Point mutations in a minibinder against an actinomycete sigma factor

The surface covered by the binder was almost entirely helical. It combined a stretch of leucines and other nonpolar side chains with two tryptophans and a scattering of arginines and glutamates. It belonged to a sigma-70 family RNA polymerase sigma factor from Actinomycetes, one of the proteins that direct bacterial RNA polymerase to promoters.

Target sequence: MGSDLTDRASFEDMYQRHHVLVVKFLWRRLPADAVEDAAAEVFLLAWRGRRQLRGEVLPWLYGIARRVAADVMRQRERASRLGERLRGSTGEAAGPAAEAAALDRASAVHALRGLSVRDREVLMLVSWEGMDVAGAAKVLGCSAATFAVRLHRARRRLERWERLAADERAEVAKSTQAMRLEERTR

The starting design was a helical minibinder of 65 residues: MELPEYKTPEEAKAMSPEERRAYVREAREAASSPEEREALRQRLLEYPDVLGGLESMYLLFLMAI

This is the structural model for those sequences.
Amino acid sequence: MGSDLTDRASFEDMYQRHHVLVVKFLWRRLPADAVEDAAAEVFLLAWRGRRQLRGEVLPWLYGIARRVAADVMRQRERASRLGERLRGSTGEAAGPAAEAAALDRASAVHALRGLSVRDREVLMLVSWEGMDVAGAAKVLGCSAATFAVRLHRARRRLERWERLAADERAEVAKSTQAMRLEERTR
Amino acid sequence: MELPEYKTPEEAKAMSPEERRAYVREAREAASSPEEREALRQRLLEYPDVLGGLESMYLLFLMAI
């Protein structure tokens, strides 16, 4: 296990093994144009703190990346709110392709709307990063028991909201079918 | 055990959203070992470039249930 990163050769080897993983972690959480600078910041902070590494490298790196991503998003939200006051908000362009993408987004958002930011974060660590409970707990800075409880809660909420979303889609489909039948018989 | 037939990202895009969700639920239920769950996760990680982030996030979350 490469938990001693003190010298440059050891750190550089760690970088080569983990750079892509950190980039993917950030890509999943940040706009594409922020990813490269955020990744550089992650490894700069990792270099500066390399003597403080306790345990496995990947959860430690993801902990740093999580904090960097949160900072980037806070800065972008501040800039976005300022831009909205000066220019007003901008929407995506409308058109057949944009409309189809918006419908797909609406379906996913509908199923996800009952999940908190923490629920999503917990599910992402397990599903997207593929972390086990112990590793994910280290990323979040909580106990494994606490993470397990949060994961269980997030799963139950997702199941409930998925079921509710499925019921709503079924009700909309019934209405649409009735409208089409009525139109055809007129 | 046996996962359902592999679907490429392009094949998944051709499916309706409901068909994609049914596919993922079926595959999750069939995935009885850690190795099968990891294989399913790797399949779904190919999807964001074609399906977009929100639909892919939802599918990966369904796998995690």
């Amino acid at each position: 296990m490469g938990s001693d990163l003190t010298d440059r050769a050891s750190f550089e080897d760690m970088y080569q093994r983990h750079h892509v993983l950190v980039v993917k972690f950030l890509w999943r959480r940040l706009p594409a144009d922020a990813v490269e600078d955020a990744a550089a910041e992650v490894f700069l902070l990792a270099w500066r703190g390399r003597r403080q590494l306790r345990g496995e490298v990947l959860p430690w790196l993801y902990g740093i990346a999580r904090r960097v991503a949160a900072d980037v998003m806070r800065q972008r939200e501040r800039a976005s709110r300022l831009g909205e006051r000066l220019r007003g908000s901008t929407g995506e362009a409308a058109g057949p392709a944009a409309e189809a993408a918006a419908l797909d987004r609406a379906s996913a958002v509908h199923a996800l709307r009952g999940l908190s930011v923490r629920d999503r974060e917990v599910l992402m660590l397990v599903s997207w990063e593929g972390m086990d409970v112990a590793g994910a707990a280290k990323v979040l800075g909580c106990s494994a028991a606490t993470f397990a409880v949060r994961l269980h809660r997030a799963r139950r909420r997702l199941e409930r909201w998925e079921r509710l979303a499925a019921d709503e889609r079924a009700e909309v489909a019934k209405s649409t079918q009735a409208m089409r039948l009525e139109e055809r018989t007129r | 055990m046996e996962l359902p037939e592999y679907k490429t990202p392009e094949e998944a895009k051709a499916m309706s959203p409901e068909e994609r969700r049914a596919y993922v639920r079926e595959a999750r239920e069939a995935a009885s070992s850690p190795e099968e769950r990891e294989a399913l996760r790797q399949r779904l990680l190919e999807y964001p470039d074609v399906l977009g982030g929100l639909e892919s996030m939802y599918l990966l979350f369904l796998m995690a249930i």

Nothing was measured at the bench, and every structure and every effect described here came from computational prediction. Each mutant was made from, and compared with, the best design up to that point, called the template.

1. F61D changed a phenylalanine in the binder's fourth helix that sat among target residues L112, L115, R120, L123, M124 and L158. The mutation was predicted to destabilize the complex severely, and the starting design remained the template. No reliable binding arrangement emerged for the mutant. Aspartate is short and charged, so it would probably have left this largely nonpolar pocket unfilled while paying heavily to shed its water.

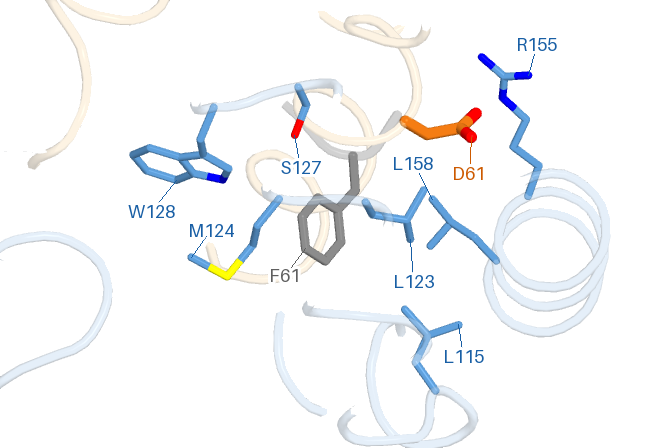
F61D laid onto the earlier design's pose near target L115, L123, M124 and L158, with the old side chain gray, the new one orange and target residues blue. Each close-up shows one of several predicted models, with close polar atoms joined by dashes; the text counts only contacts that most of the models share.

2. On the same helix, Y58W replaced a tyrosine that lay against target A111 and E162 and hydrogen-bonded to the glutamate. The prediction was a less stable complex, so the tyrosine stayed. The mutant could not be placed on the target with confidence. Tryptophan is bulkier and lacks the hydroxyl, and either difference may have spoiled the fit.

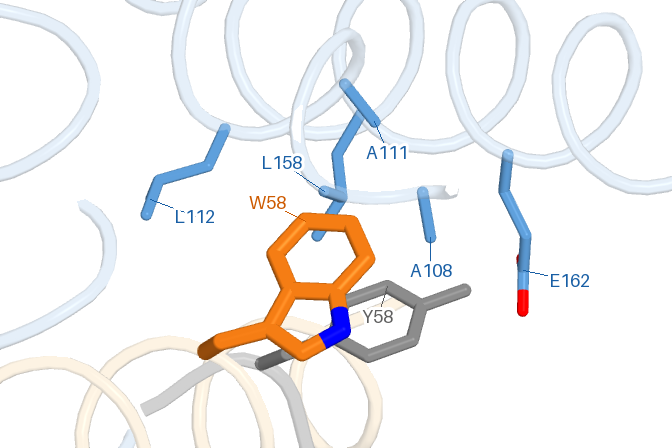
Y58W with target A108, A111, L112, L158 and E162.

3. L45Y altered a leucine in the binder's third helix that rested on target W128. This mutation was predicted to destabilize the complex and was dropped. Its position on the target was uncertain, leaving no trustworthy contacts to inspect. A long, rigid ring with a polar tip may have been hard to accommodate where the leucine had fitted.

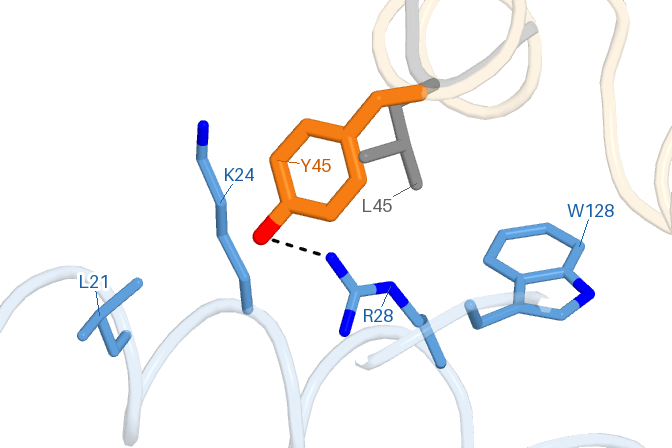
L45Y with target L21, K24, R28 and W128.

4. P48E exchanged a third-helix proline that touched both target W27 and W128. The glutamate was predicted to stabilize the complex, and this mutant became the template. E48 kept the contact with W27 and formed a salt bridge with target R28, while binder R41 gained a hydrogen bond to the backbone of target S127. Glutamate probably suited the spot because its methylenes could lie against the tryptophan as its carboxylate reached the arginine.

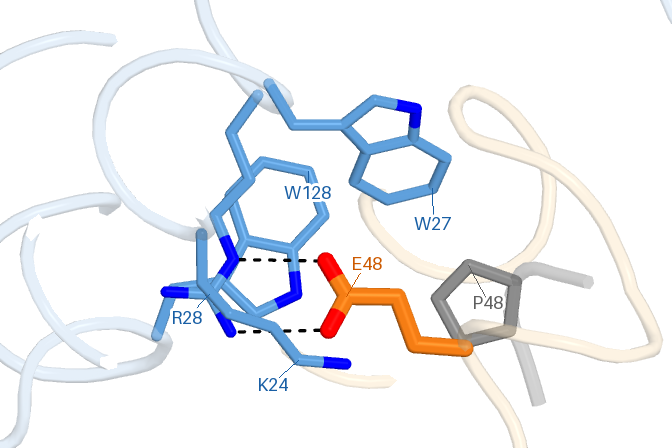
P48E with target K24, W27, R28 and W128.

5. F61I put isoleucine in place of the binder ring that spanned the target pocket from L112 to L158. A loss of stability was predicted, and the template was unchanged. I61 reached only target L123 and L158. Binder M57 and I65 picked up contacts, but binder L45 came away from target W128 and binder Y58 from target A108. Hydrophobicity alone was apparently insufficient without the reach of the ring.

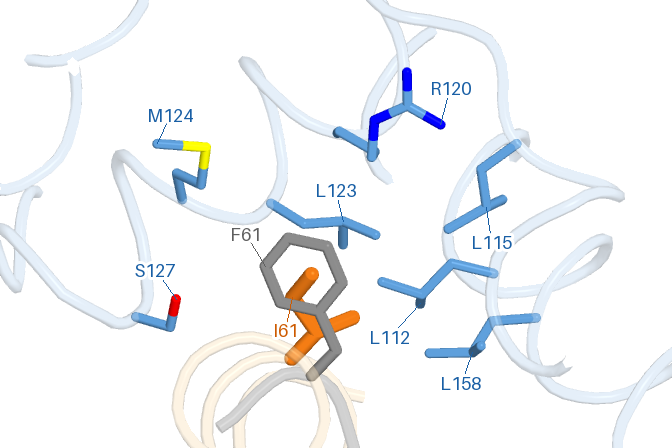
F61I with target L112, L115, R120, L123, M124 and L158.

6. F61V substituted valine for the same phenylalanine, enclosed by the target's leucines, R120 and M124. It was predicted to destabilize the complex and was not kept. V61 touched target L112, L123 and L158 but missed L115, R120 and M124, and binder Y58 gained a contact with L112. As with isoleucine, a small β-branched side chain seemed to leave part of the pocket empty.

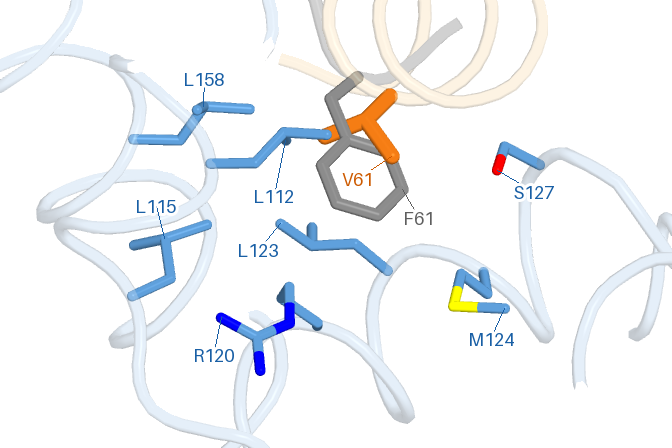
F61V with target L112, L115, R120, L123, M124 and L158.

7. In the binder's second helix, R21Q neutralized an arginine that stood close to the like charge of target R169. Predicted stability was essentially unchanged, and the template kept its arginine. Q21 made no lasting contact with the target, and binder M63 lost its contact with target S127. Either the repulsion had cost little, or its relief was offset by that loss.

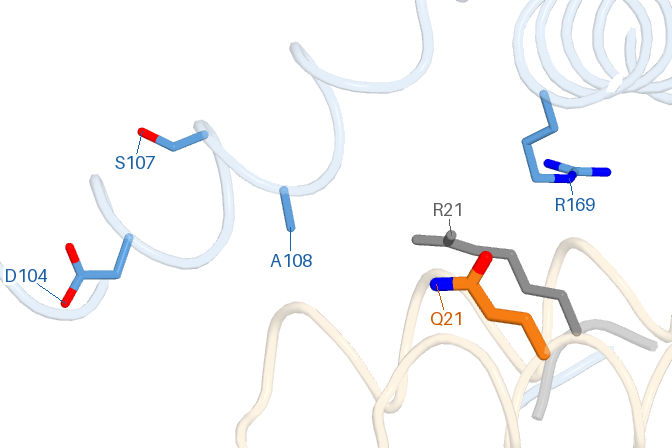
R21Q with target D104, S107, A108 and R169.

8. I65G removed the side chain of the binder's C-terminal residue, which had leaned on target L158 and E159. The complex was predicted to be destabilized, so the isoleucine was retained. G65 merely grazed target R155. Binder Y58 gained a contact with L158 and renewed its hydrogen bond to target E162, but this apparently did not make up for the missing nonpolar cover at the end of the helix.

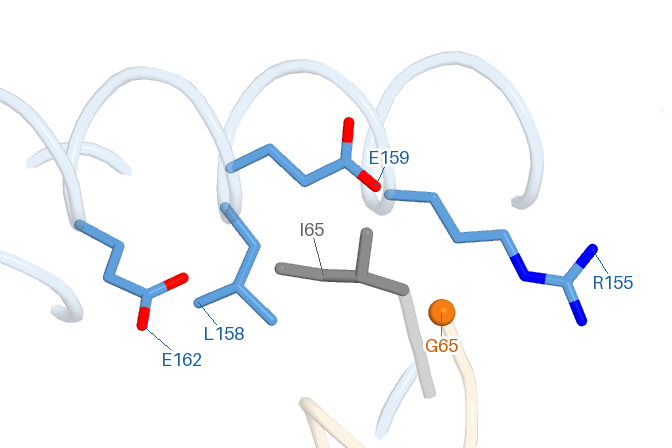
I65G with target R155, L158, E159 and E162.

9. E48G took away the binder glutamate that lay on target W27 and paired with target R28. A large destabilization was predicted, and E48 stayed in the template. The mutant had no dependable placement on the target. Glycine could supply neither the salt bridge nor the packing that both proline and glutamate had offered, and its flexibility may also have loosened the helix.

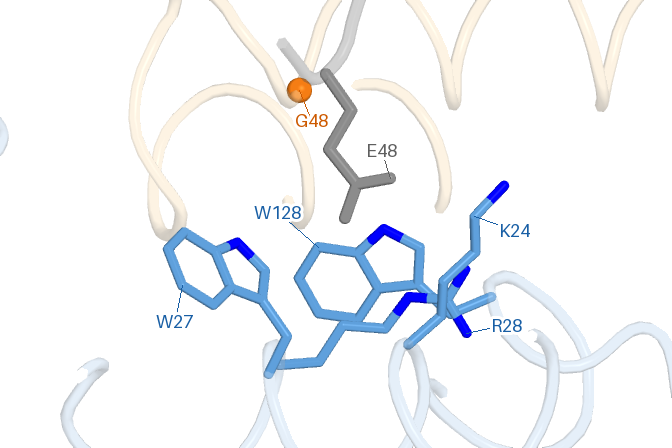
E48G with target K24, W27, R28 and W128.

10. I65A trimmed the binder's terminal isoleucine, in contact with target L158 and E159, to a methyl group. This was predicted to destabilize the complex and was discarded. A65 only brushed those same residues. Taken with the glycine mutant, the result suggested that this position needed enough bulk to lie against the target helix.

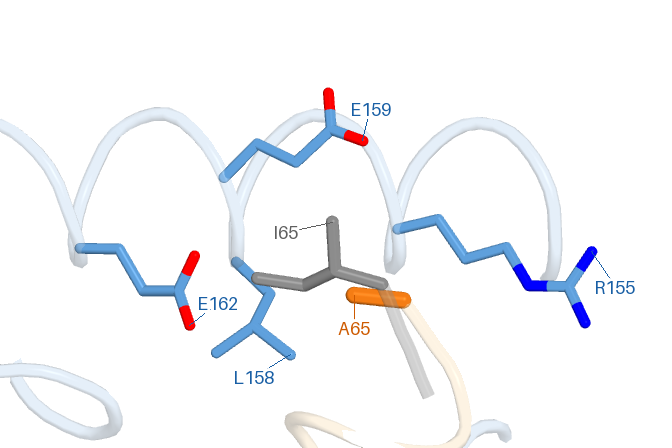
I65A with target R155, L158, E159 and E162.

11. F61Y added a hydroxyl to the binder ring surrounded by target L112, L115, R120, L123, M124 and L158. The mutant complex was predicted to be less stable, and phenylalanine was kept. Y61 preserved all of those contacts, also touched target W128 and hydrogen-bonded to the backbone of R120, while binder Y58 bonded to target E162. The contacts therefore did not explain the loss. Possibly burying the hydroxyl cost more than its hydrogen bond returned.

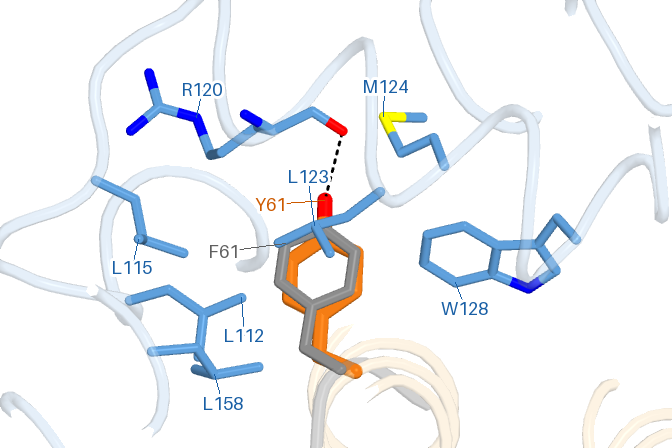
F61Y with target L112, L115, R120, L123, M124, W128 and L158.

12. R41H changed a third-helix arginine that touched target S127 and G130 and hydrogen-bonded to the backbone of S127 and W128. Histidine was predicted to destabilize the complex and was not adopted. H41 held on to S127 but lost W128 and G130. Elsewhere, binder M63 left S127 and binder Y58 bonded to target E162. Backbone carbonyls are exposed where a helix ends, and the long, positively charged arginine was probably better able to cap them.

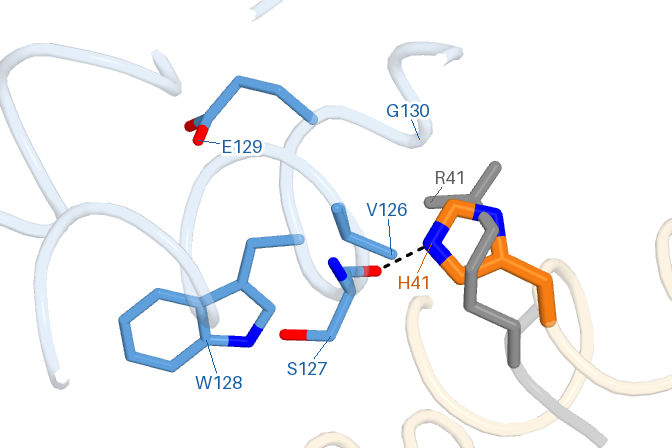
R41H with target V126, S127, W128, E129 and G130.

13. A64L enlarged an alanine at the end of the binder's fourth helix, whose only contact was a backbone hydrogen bond to target R155. The mutation was predicted to stabilize the complex substantially, and the mutant became the new template. L64 kept that bond and settled against target L123, V126 and S127. Binder E48 gained packing against target W128, binder S56 hydrogen-bonded to the same tryptophan, and binder R21 came to rest on target R169. The leucine most likely covered a nonpolar patch beyond the reach of alanine, extending the cluster around F61 and helping to seat the rest of the binder.

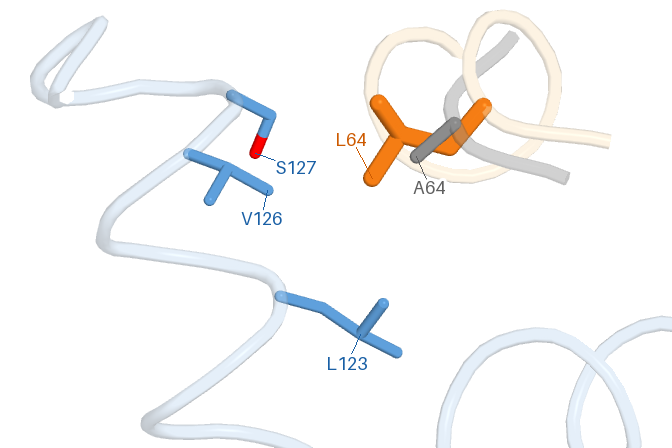
A64L with target L123, V126 and S127.

14. R21M replaced the binder arginine that now lay against target R169 despite their like charges. Methionine was predicted to destabilize the complex, so the template stood. M21 still touched R169, and binder E48 added packing against target R28, but the hydrogen bond from binder S56 to target W128 disappeared. The local contacts offered no clear reason for the loss. As with glutamine on the earlier template, removing the charge brought no predicted benefit.

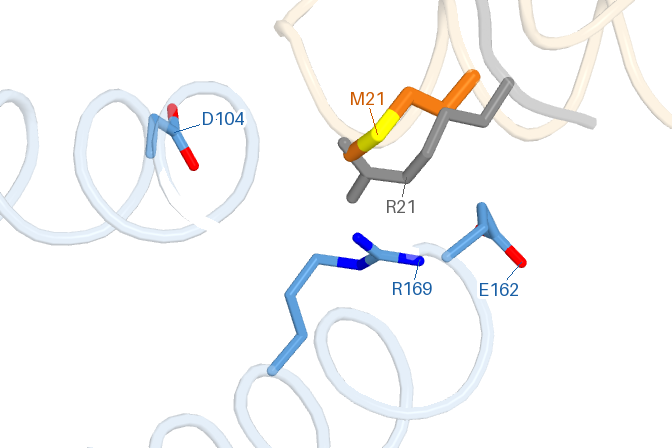
R21M with target D104, E162 and R169.

15. R28F changed the binder's own R28, a second-helix residue with no persistent target contact. The prediction was a destabilized complex, and the mutation was set aside. F28 made no steady contact either, yet binder R41 lost its packing on target S127, binder S56 its hydrogen bond to target W128, and binder Y58 its contact with target A108. The effect was presumably indirect, perhaps a small shift in how the binder's helices sat together.

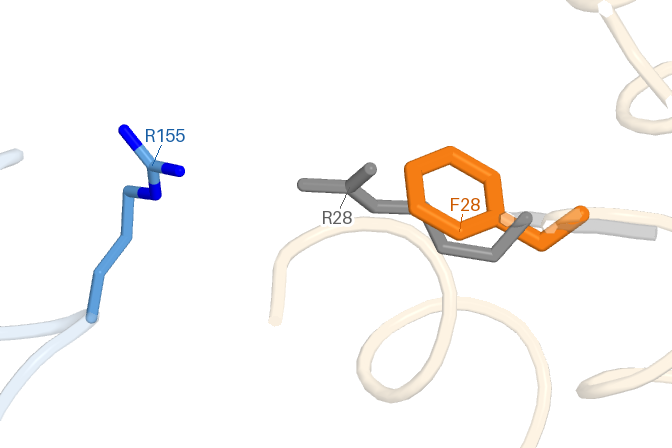
R28F with target R155.

The best design overall was P48E/A64L, which was predicted to form a far more stable complex than the starting design, with a confidently modelled interface.

Final sequence: MELPEYKTPEEAKAMSPEERRAYVREAREAASSPEEREALRQRLLEYEDVLGGLESMYLLFLMLI

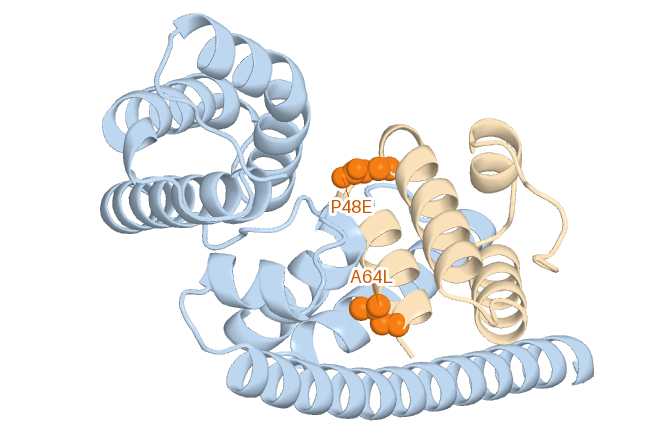
The whole final complex, with the target pale blue, the binder pale orange and the side chains changed by P48E/A64L as orange spheres.

For this target, the predictions favored a nonpolar core supplied by the binder's fourth helix. Phenylalanine at 61 suited the pocket between target L112, M124 and L158 better than smaller, charged or hydroxyl-bearing replacements. Beside it, they favored leucine at 64 over target L123 and V126, a bulky isoleucine at 65 against target L158, and tyrosine at 58 near target E162. On the third helix, they favored arginine at 41 for the backbone of target S127 and W128, leucine at 45 on W128, and glutamate at 48 between target W27 and R28. They argued against enlarging binder positions 45 and 58, stripping the side chains from 48 or 65, and swapping the binder's arginines at 21 and 28 for hydrophobic residues.